# Nanobody mutations at an aromatic, acid-rimmed site on an alpha-D-phosphohexomutase domain

This site asks a binder to cover aromatic and aliphatic side chains while accommodating the glutamates and basic residues around them. It lies on a mostly helical surface of an alpha-D-phosphohexomutase alpha/beta/alpha domain-containing protein from a Candidatus Lokiarchaeota archaeon.

Target sequence: MFPYFNKTRDGIFAAVKIIEILVKSGKKISDLVAQLPRYFSRRERVRIKNKNISLIIELVKKELINEGENVEQIDQDLRFGKGKEWFVLIHPSNTEPIIRVISEAKRESLARVHCEVTTKLIKLIIKGM

Starting nanobody (VHH): QVQLVESGGGLVQPGGSLRLSCAASGFDIMEYRMSWVRQAPGEGFEWVSSINPFGGIKDGDSAKGRFTTSRDDAKNTLYLQMSNLQPEDTGVYYCATSENYISPGGYTSWGQGTQVTVSS

A model of the two together, with the target as the first chain:
């Protein structure tokens, strides 16, 4: 039951901020909306099939580093990306036998492809285990 | 349906430059590792350069410092900018796909190639 998470609170803050910007800048709302950054998101889940999560994460990290990615690791989460342009987060679930892949990018095609390729990499590593 | 068409080869003098193109159809090249591979007369295939789906580039020894691989996702086209060309760079240049991210050299599709000739 969480189809609605802060719309009222977010709406109030957004309205106040929009009013402030209009007063300070003299711009039309349409101009301000066009300046908002656009990020696209894709998400996927990979079942781990009772395999060792820590080993999966280690092998995925090694392969990404071998391909030249600058991989950050916090606990079992892996993150890699390119500045403010895109990133991918590999996040093992604490409650389900899955790994979540979260991809964000300034272009829809990047978000989609980065998610798909990362998912395929994880599946291939799991298959070879 | 999957098709790769190389172009941009030709005859150049030593020290010259060429830009090769590989136009792809029937698939999205940003989903695959794309590679440039060349074959000199009477020789085997030599890997030149690759670009992965995240834009990461790996160069073979022949390409380092002289060749630049790039990809235009909107045109579905792979490029190889070659500079300071020498006679030993003579050969047929192919673009090729590898189906998965971690399997370099397992090429599943090839173009027909474009001839590069470097001679005085």
């Amino acid at each position: 039951m969480f189809p609605y998470f802060n719309k009222t609170r977010d709406g109030i803050f957004a309205a106040v901020k929009i009013i402030e910007i209009l007063v300070k800048s003299g711009k039309k709302i349409s101009d301000l909306v066009a300046q908002l950054p656009r990020y696209f998101s894709r998400r996927e889940r990979v079942r781990i099939k009772n395999k060792n999560i820590s080993l999966i994460i280690e092998l995925v990290k090694k392969e990404l580093i071998n391909e030249g990615e600058n991989v950050e690791q916090i606990d079992q989460d892996l993150r890699f990306g390119k500045g403010k342009e895109w990133f991918v987060l590999i996040h093992p679930s604490n409650t389900e036998p899955i790994i979540r892949v979260i991809s964000e990018a300034k272009r829809e095609s990047l978000a989609r492809v980065h998610c798909e390729v990362t998912t395929k990499l994880i599946k291939l590593i799991i298959k070879g285990m | 349906q999957v098709q790769l068409v190389e172009s941009g080869g030709g005859l150049v003098q030593p020290g010259g430059s060429l830009r090769l193109s590989c136009a792809a159809s029937g698939f999205d090249i940003m989903e695959y590792r794309m590679s440039w591979v060349r074959q000199a007369p009477g020789e085997g295939f030599e890997w030149v350069s690759s670009i992965n789906p995240f834009g990461g580039i790996k160069d073979g020894d022949s390409a380092k410092g002289r060749f630049t691989t790039s990809r235009d996702d909107a045109k579905n086209t792979l490029y190889l900018q070659m500079s300071n060309l020498q006679p030993e760079d003579t050969g047929v240049y192919y673009c090729a796909t590898s189906e998965n991210y971690i399997s370099p050299g397992g090429y599943t599709s090839w173009g027909q190639g474009t001839q590069v000739t470097v001679s005085s």

All structures and binding effects come from computer models of the interface, not from measurement. Numbering is sequential along each chain and follows no antibody scheme. Every mutation is in the binder, and each step starts from the best design so far.

## 1. Glu31 to Ile, Arg33 to Gly, Phe54 to Leu, Asn100 to Leu

In CDR1, Glu31 and Arg33 form salt bridges with target Arg112 and Glu67, respectively. Phe54 in CDR2 occupies a pocket of target Glu69, Phe80, Trp86, His114 and Val117, and Asn100 in CDR3 rests on target Leu124.

The variant ranks far worse. The model cannot place it reliably, plausibly because charge pairs and an aromatic ring disappear together.

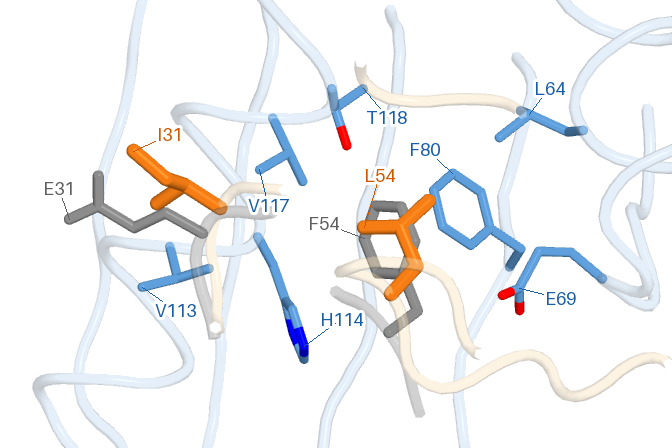
Phe54 to Leu and Glu31 to Ile near target Phe80, Val113 and His114, with old side chains gray, new ones orange and target residues blue. Each close-up shows one of several predicted models, with close polar atoms joined by dashes; the text counts only contacts that most of the models share.

## 2. Met30 to Leu, Pro53 to Lys, Phe54 to Tyr, Tyr101 to Leu

Alongside the pocket residue, this step changes Met30, which touches target Ser109, Leu110 and Val113; Pro53, which touches target Val117; and Tyr101, which lies against target Glu67, Val117 and Leu121.

Predicted binding is much weaker. Leu30 keeps only Val113, Lys53 stays on Val117, and Leu101 exchanges Val117 for target Glu63. Tyr54 adds a hydrogen bond to target Thr118, but binder Glu31 loses its salt bridge. No single mutation can be blamed.

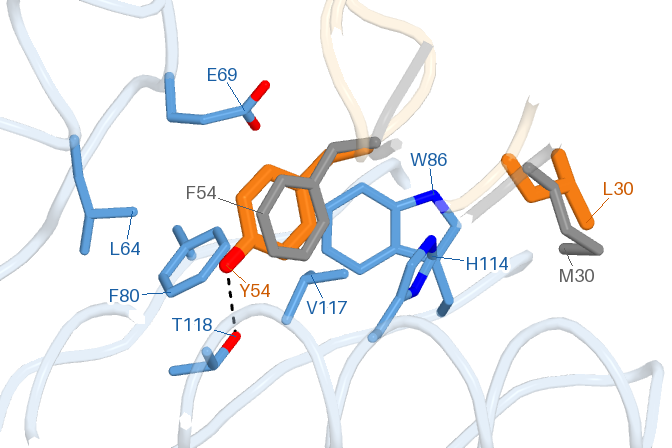
Phe54 to Tyr and Met30 to Leu, with target Phe80, Trp86 and Thr118.

## 3. Asp28 to Leu, Arg33 to Glu, Asn100 to Ser, Tyr101 to Leu

Asp28 and Arg33 pair with target Arg112 and Glu67, while Asn100 and Tyr101 reach target Leu124 and Leu121.

This combination comes out behind in the prediction. Both salt bridges vanish, Glu33 sits near the like-charged Glu67, Ser100 has no stable partner, and Leu101 misses Leu121. Poorer charge matching and reduced packing may both contribute.

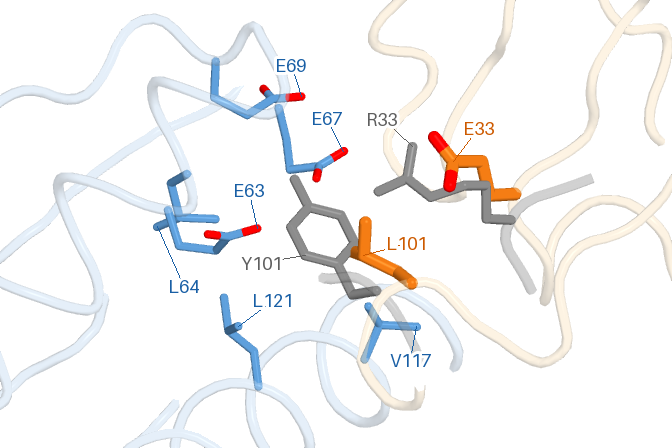
Tyr101 to Leu and Arg33 to Glu, with target Glu67, Val117 and Leu121.

## 4. Asp28 to Glu, Phe54 to Tyr

Asp28 pairs with target Arg112, and Phe54 fills the pocket beside target Phe80 and Trp86.

The pair is predicted to be beneficial and is carried forward. Glu28 preserves the salt bridge. Tyr54 retains the ring's contacts, reaches target Leu64 and hydrogen-bonds to Thr118, although binder Tyr101 slips off Val117. A hydroxyl that finds a partner in the pocket is a likely benefit, but its effect is not separated from that of Glu28.

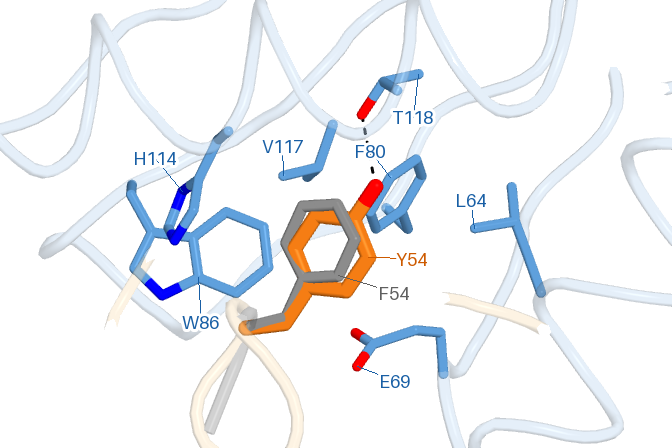
Phe54 to Tyr among target Leu64, Phe80, Trp86 and Thr118.

## 5. Tyr101 to Phe

Tyr101 in CDR3 now lies against target Glu63, Glu67 and Leu121.

Without the hydroxyl the design ranks better, and Phe101 is kept. The ring holds those contacts and regains target Val117, while a backbone hydrogen bond forms from binder Pro53 to target His114. A fully nonpolar ring probably settles more easily on this valine and leucine patch.

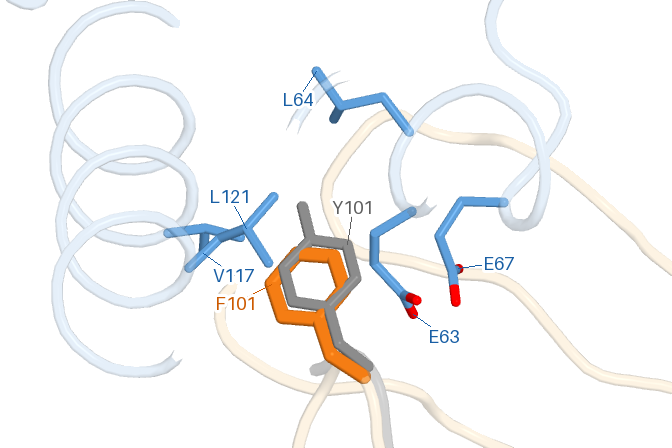
Tyr101 to Phe beside target Glu63, Glu67, Val117 and Leu121.

## 6. Phe101 to Arg

Phe101 spans target Glu63, Glu67, Val117 and Leu121.

Arginine is predicted to be strongly deleterious. It only grazes Val117 and pairs with neither glutamate, suggesting that this position needs nonpolar packing despite the nearby acids.

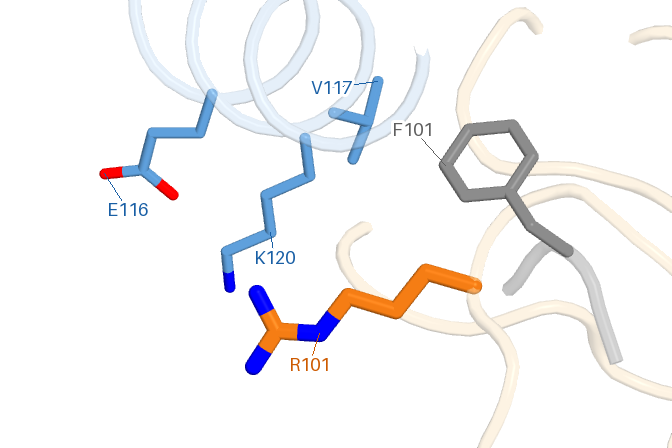
Phe101 to Arg near target Glu116, Val117 and Lys120, with the old binder laid onto the new pose.

## 7. Tyr54 to Pro

Tyr54 fills the target pocket and bonds to Thr118.

The proline variant falls far behind in the prediction, and no dependable binding mode emerges. Proline lacks the reach of tyrosine and may also distort CDR2.

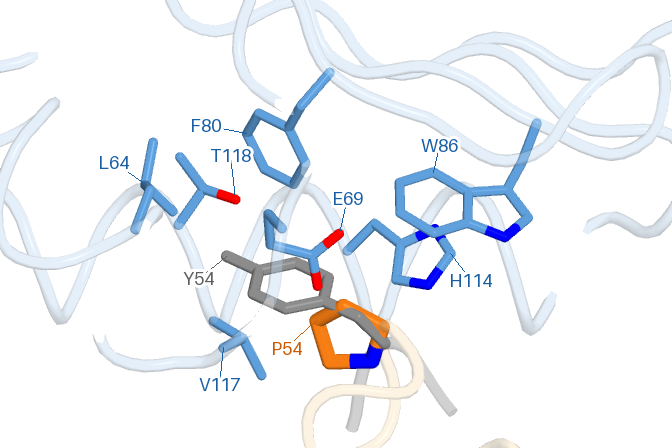
Tyr54 to Pro, with target Phe80, Trp86 and Thr118.

## 8. Tyr54 to Val

The Tyr54 ring contacts target Phe80, Trp86 and His114.

With valine, predicted binding is far weaker. The binder's placement is uncertain, but a short, branched side chain presumably cannot fill the pocket, however hydrophobic it is.

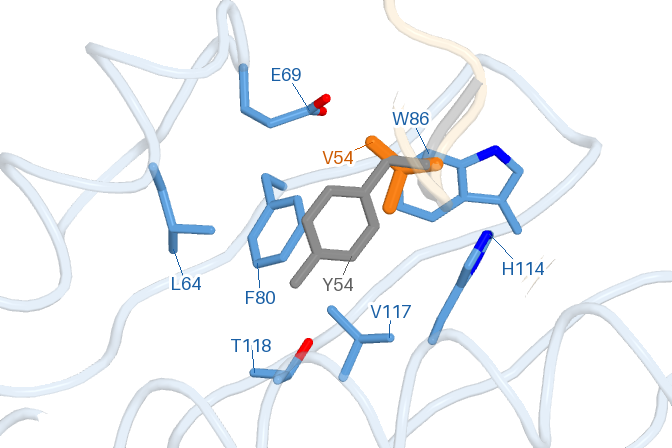
Tyr54 to Val near target Phe80, Trp86 and His114, with the variant laid onto the earlier design's pose.

## 9. Tyr54 to Lys

Tyr54 also touches target Glu69, a potential partner for a positive charge.

Lysine ranks far worse and yields no trustworthy pose. Any attraction to Glu69 seems insufficient to pay for losing the ring and desolvating an amine.

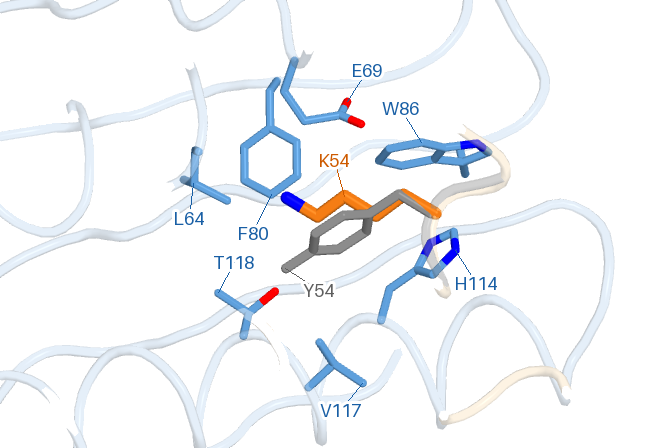
Tyr54 to Lys near target Glu69, Phe80 and Trp86, with the variant laid onto the earlier design's pose.

## 10. Tyr54 to Met, Asn100 to Gly

Tyr54 reaches across the pocket to target Leu64 and Thr118, whereas Asn100 now only brushes target Val117.

The prediction puts this pair far behind. Met54 retains just Phe80, Trp86 and His114, and Gly100 makes no lasting contact. A new salt bridge from binder Lys58 to target Glu67 does not compensate. Incomplete pocket filling is a likely cause, though glycine may also loosen CDR3.

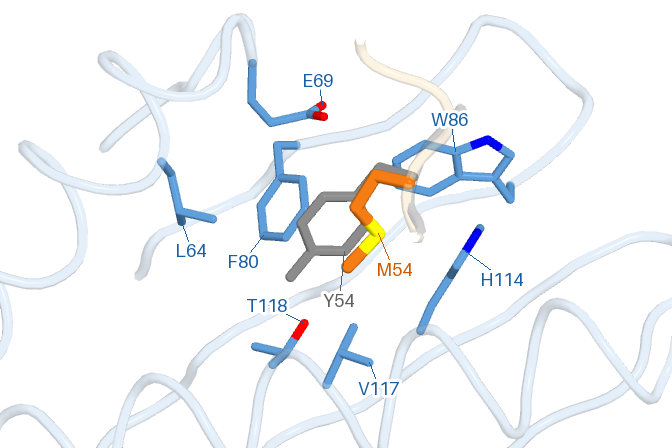
Tyr54 to Met among target Phe80, Trp86 and His114.

## 11. Asn52 to Asp

Asn52 in CDR2 hydrogen-bonds to both the backbone and the side chain of target Glu67.

Predicted binding weakens sharply. The binder adopts a different pose, with Asp52 against target Phe87 and close to the like-charged Glu104. Replacing a hydrogen-bond donor with a negative charge probably makes the original position beside Glu67 unfavorable.

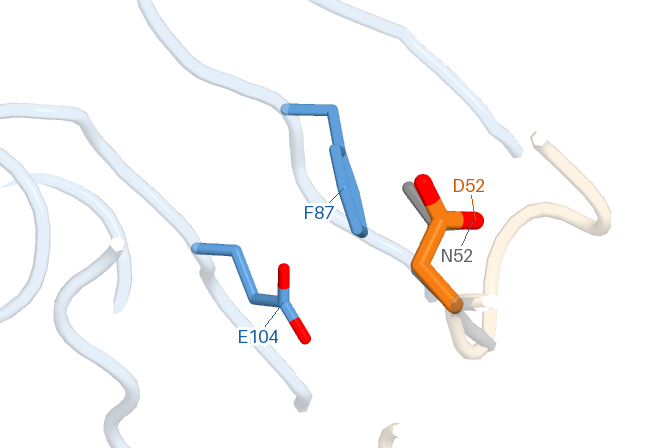
Asn52 to Asp near target Phe87 and Glu104, with the old binder laid onto the new pose.

## 12. Tyr54 to Arg, Phe101 to Trp

Tyr54 holds the pocket, and Phe101 covers target Val117 and Leu121.

The double mutation ranks far worse. Arg54 nevertheless pairs with target Glu69 and bonds to Thr118, and Trp101 bonds to Glu67. However, position 54 loses Leu64 and Val117, binder Met30 loses Ser109 and Leu110, and binder Arg33 loses its salt bridge. The new polar contacts apparently cannot offset these losses.

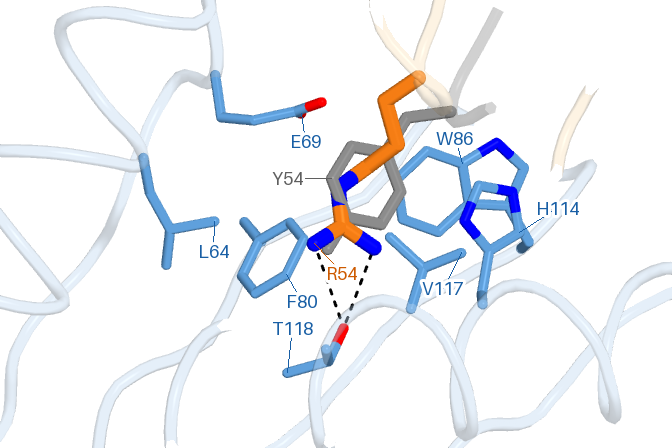
Tyr54 to Arg, with target Glu69, Trp86 and Thr118.

## 13. Glu31 to Arg, Gly56 to Ser, Asn100 to Pro, Ile102 to Gly

Glu31 pairs with target Arg112 and touches Val113, but lies near the like-charged Glu116. Asn100 skims target Val117, and neither Gly56 nor Ile102 has a steady partner at this stage.

The variant comes out ahead in the prediction, and all four mutations are retained. Arg31 pairs with Glu116, at the price of lying near Arg112, and Ser56 hydrogen-bonds to target Glu69. Pro100 and Gly102 hardly meet the target but may reshape CDR3, where Glu99 gains a salt bridge with target Lys120. The Pro53 backbone bond and the Phe101 contact with Glu63 are lost. The benefit cannot be assigned to any one mutation.

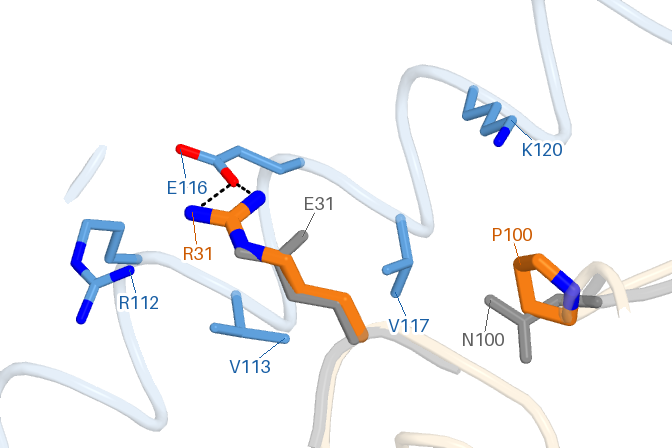
Glu31 to Arg and Asn100 to Pro, with target Arg112, Glu116 and Lys120.

## 14. Arg31 to Tyr

Arg31 rests on target Val113, between Arg112 and its salt-bridge partner Glu116.

The mutation is predicted to be roughly neutral, so arginine stays. Tyr31 hydrogen-bonds to both charged residues and lies against Val113 and Glu116, which may be an even trade for the salt bridge.

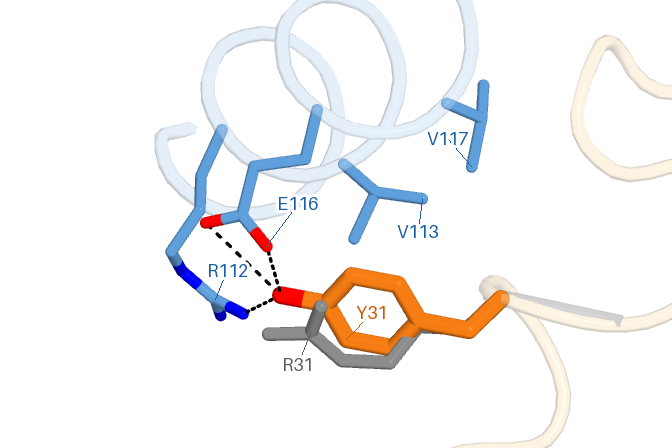
Arg31 to Tyr beside target Arg112, Val113 and Glu116.

## 15. Tyr54 to His

Tyr54 combines its bond to target Thr118 with packing that extends to Leu64 and Val117.

Histidine is predicted to be highly deleterious. It keeps the Thr118 bond, and binder Ser56 gains contacts with target Gly68, but the smaller, more polar ring misses Leu64 and Val117. Hydrophobic filling thus appears to matter more than the hydrogen bond.

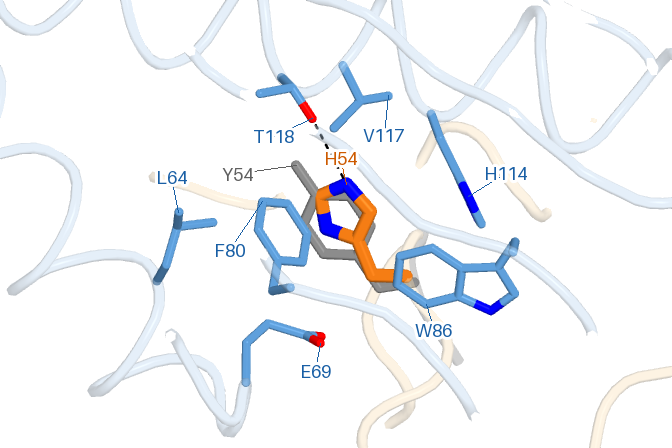
Tyr54 to His among target Leu64, Trp86, Val117 and Thr118.

## 16. Arg31 to Leu

Arg31 pairs with target Glu116 while sitting close to the positive Arg112.

Leucine ranks about the same and is not adopted. It lies against target Val113 and Glu116. Losing an attraction and a repulsion together may leave little net change.

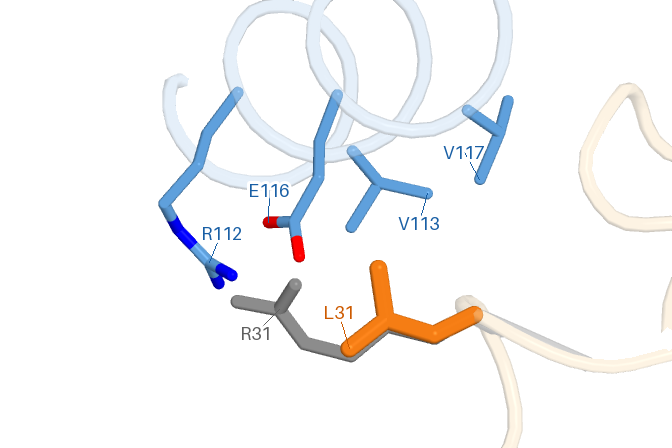
Arg31 to Leu beside target Arg112, Val113 and Glu116.

## What the predictions favor

The best design overall comes from step 13 and ranks far better than the start, with a confidently modelled interface. It carries Asp28 to Glu, Glu31 to Arg, Phe54 to Tyr, Gly56 to Ser, Asn100 to Pro, Tyr101 to Phe and Ile102 to Gly.

Final sequence: QVQLVESGGGLVQPGGSLRLSCAASGFEIMRYRMSWVRQAPGEGFEWVSSINPYGSIKDGDSAKGRFTTSRDDAKNTLYLQMSNLQPEDTGVYYCATSEPFGSPGGYTSWGQGTQVTVSS

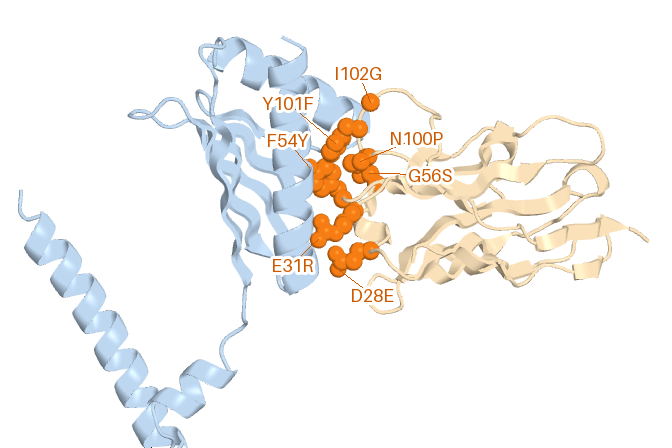
The final complex, with the target pale blue, the binder pale orange and side chains that differ from the start as orange spheres.

The predictions favor two aromatic anchors on the binder. Position 54 calls for a six-membered ring in the pocket at target Phe80 and Trp86, with tyrosine also reaching Thr118. Position 101 does best with phenylalanine against target Val117 and Leu121.

Around these anchors, the favored design offers target Glu67 a neutral donor, Asn52, and a positive partner, Arg33. Binder Glu28, Asp73 and Glu99 meet target Arg112, Arg107 and Lys120, and binder Ser56 meets Glu69, although these pairings are not tested singly. Position 31 is permissive, accepting arginine, tyrosine or leucine about equally.

The predictions argue against smaller, flexible or charged replacements at position 54, arginine at 101, and an acid facing target Glu67. In these models, added polar contacts do not rescue a poorly filled pocket.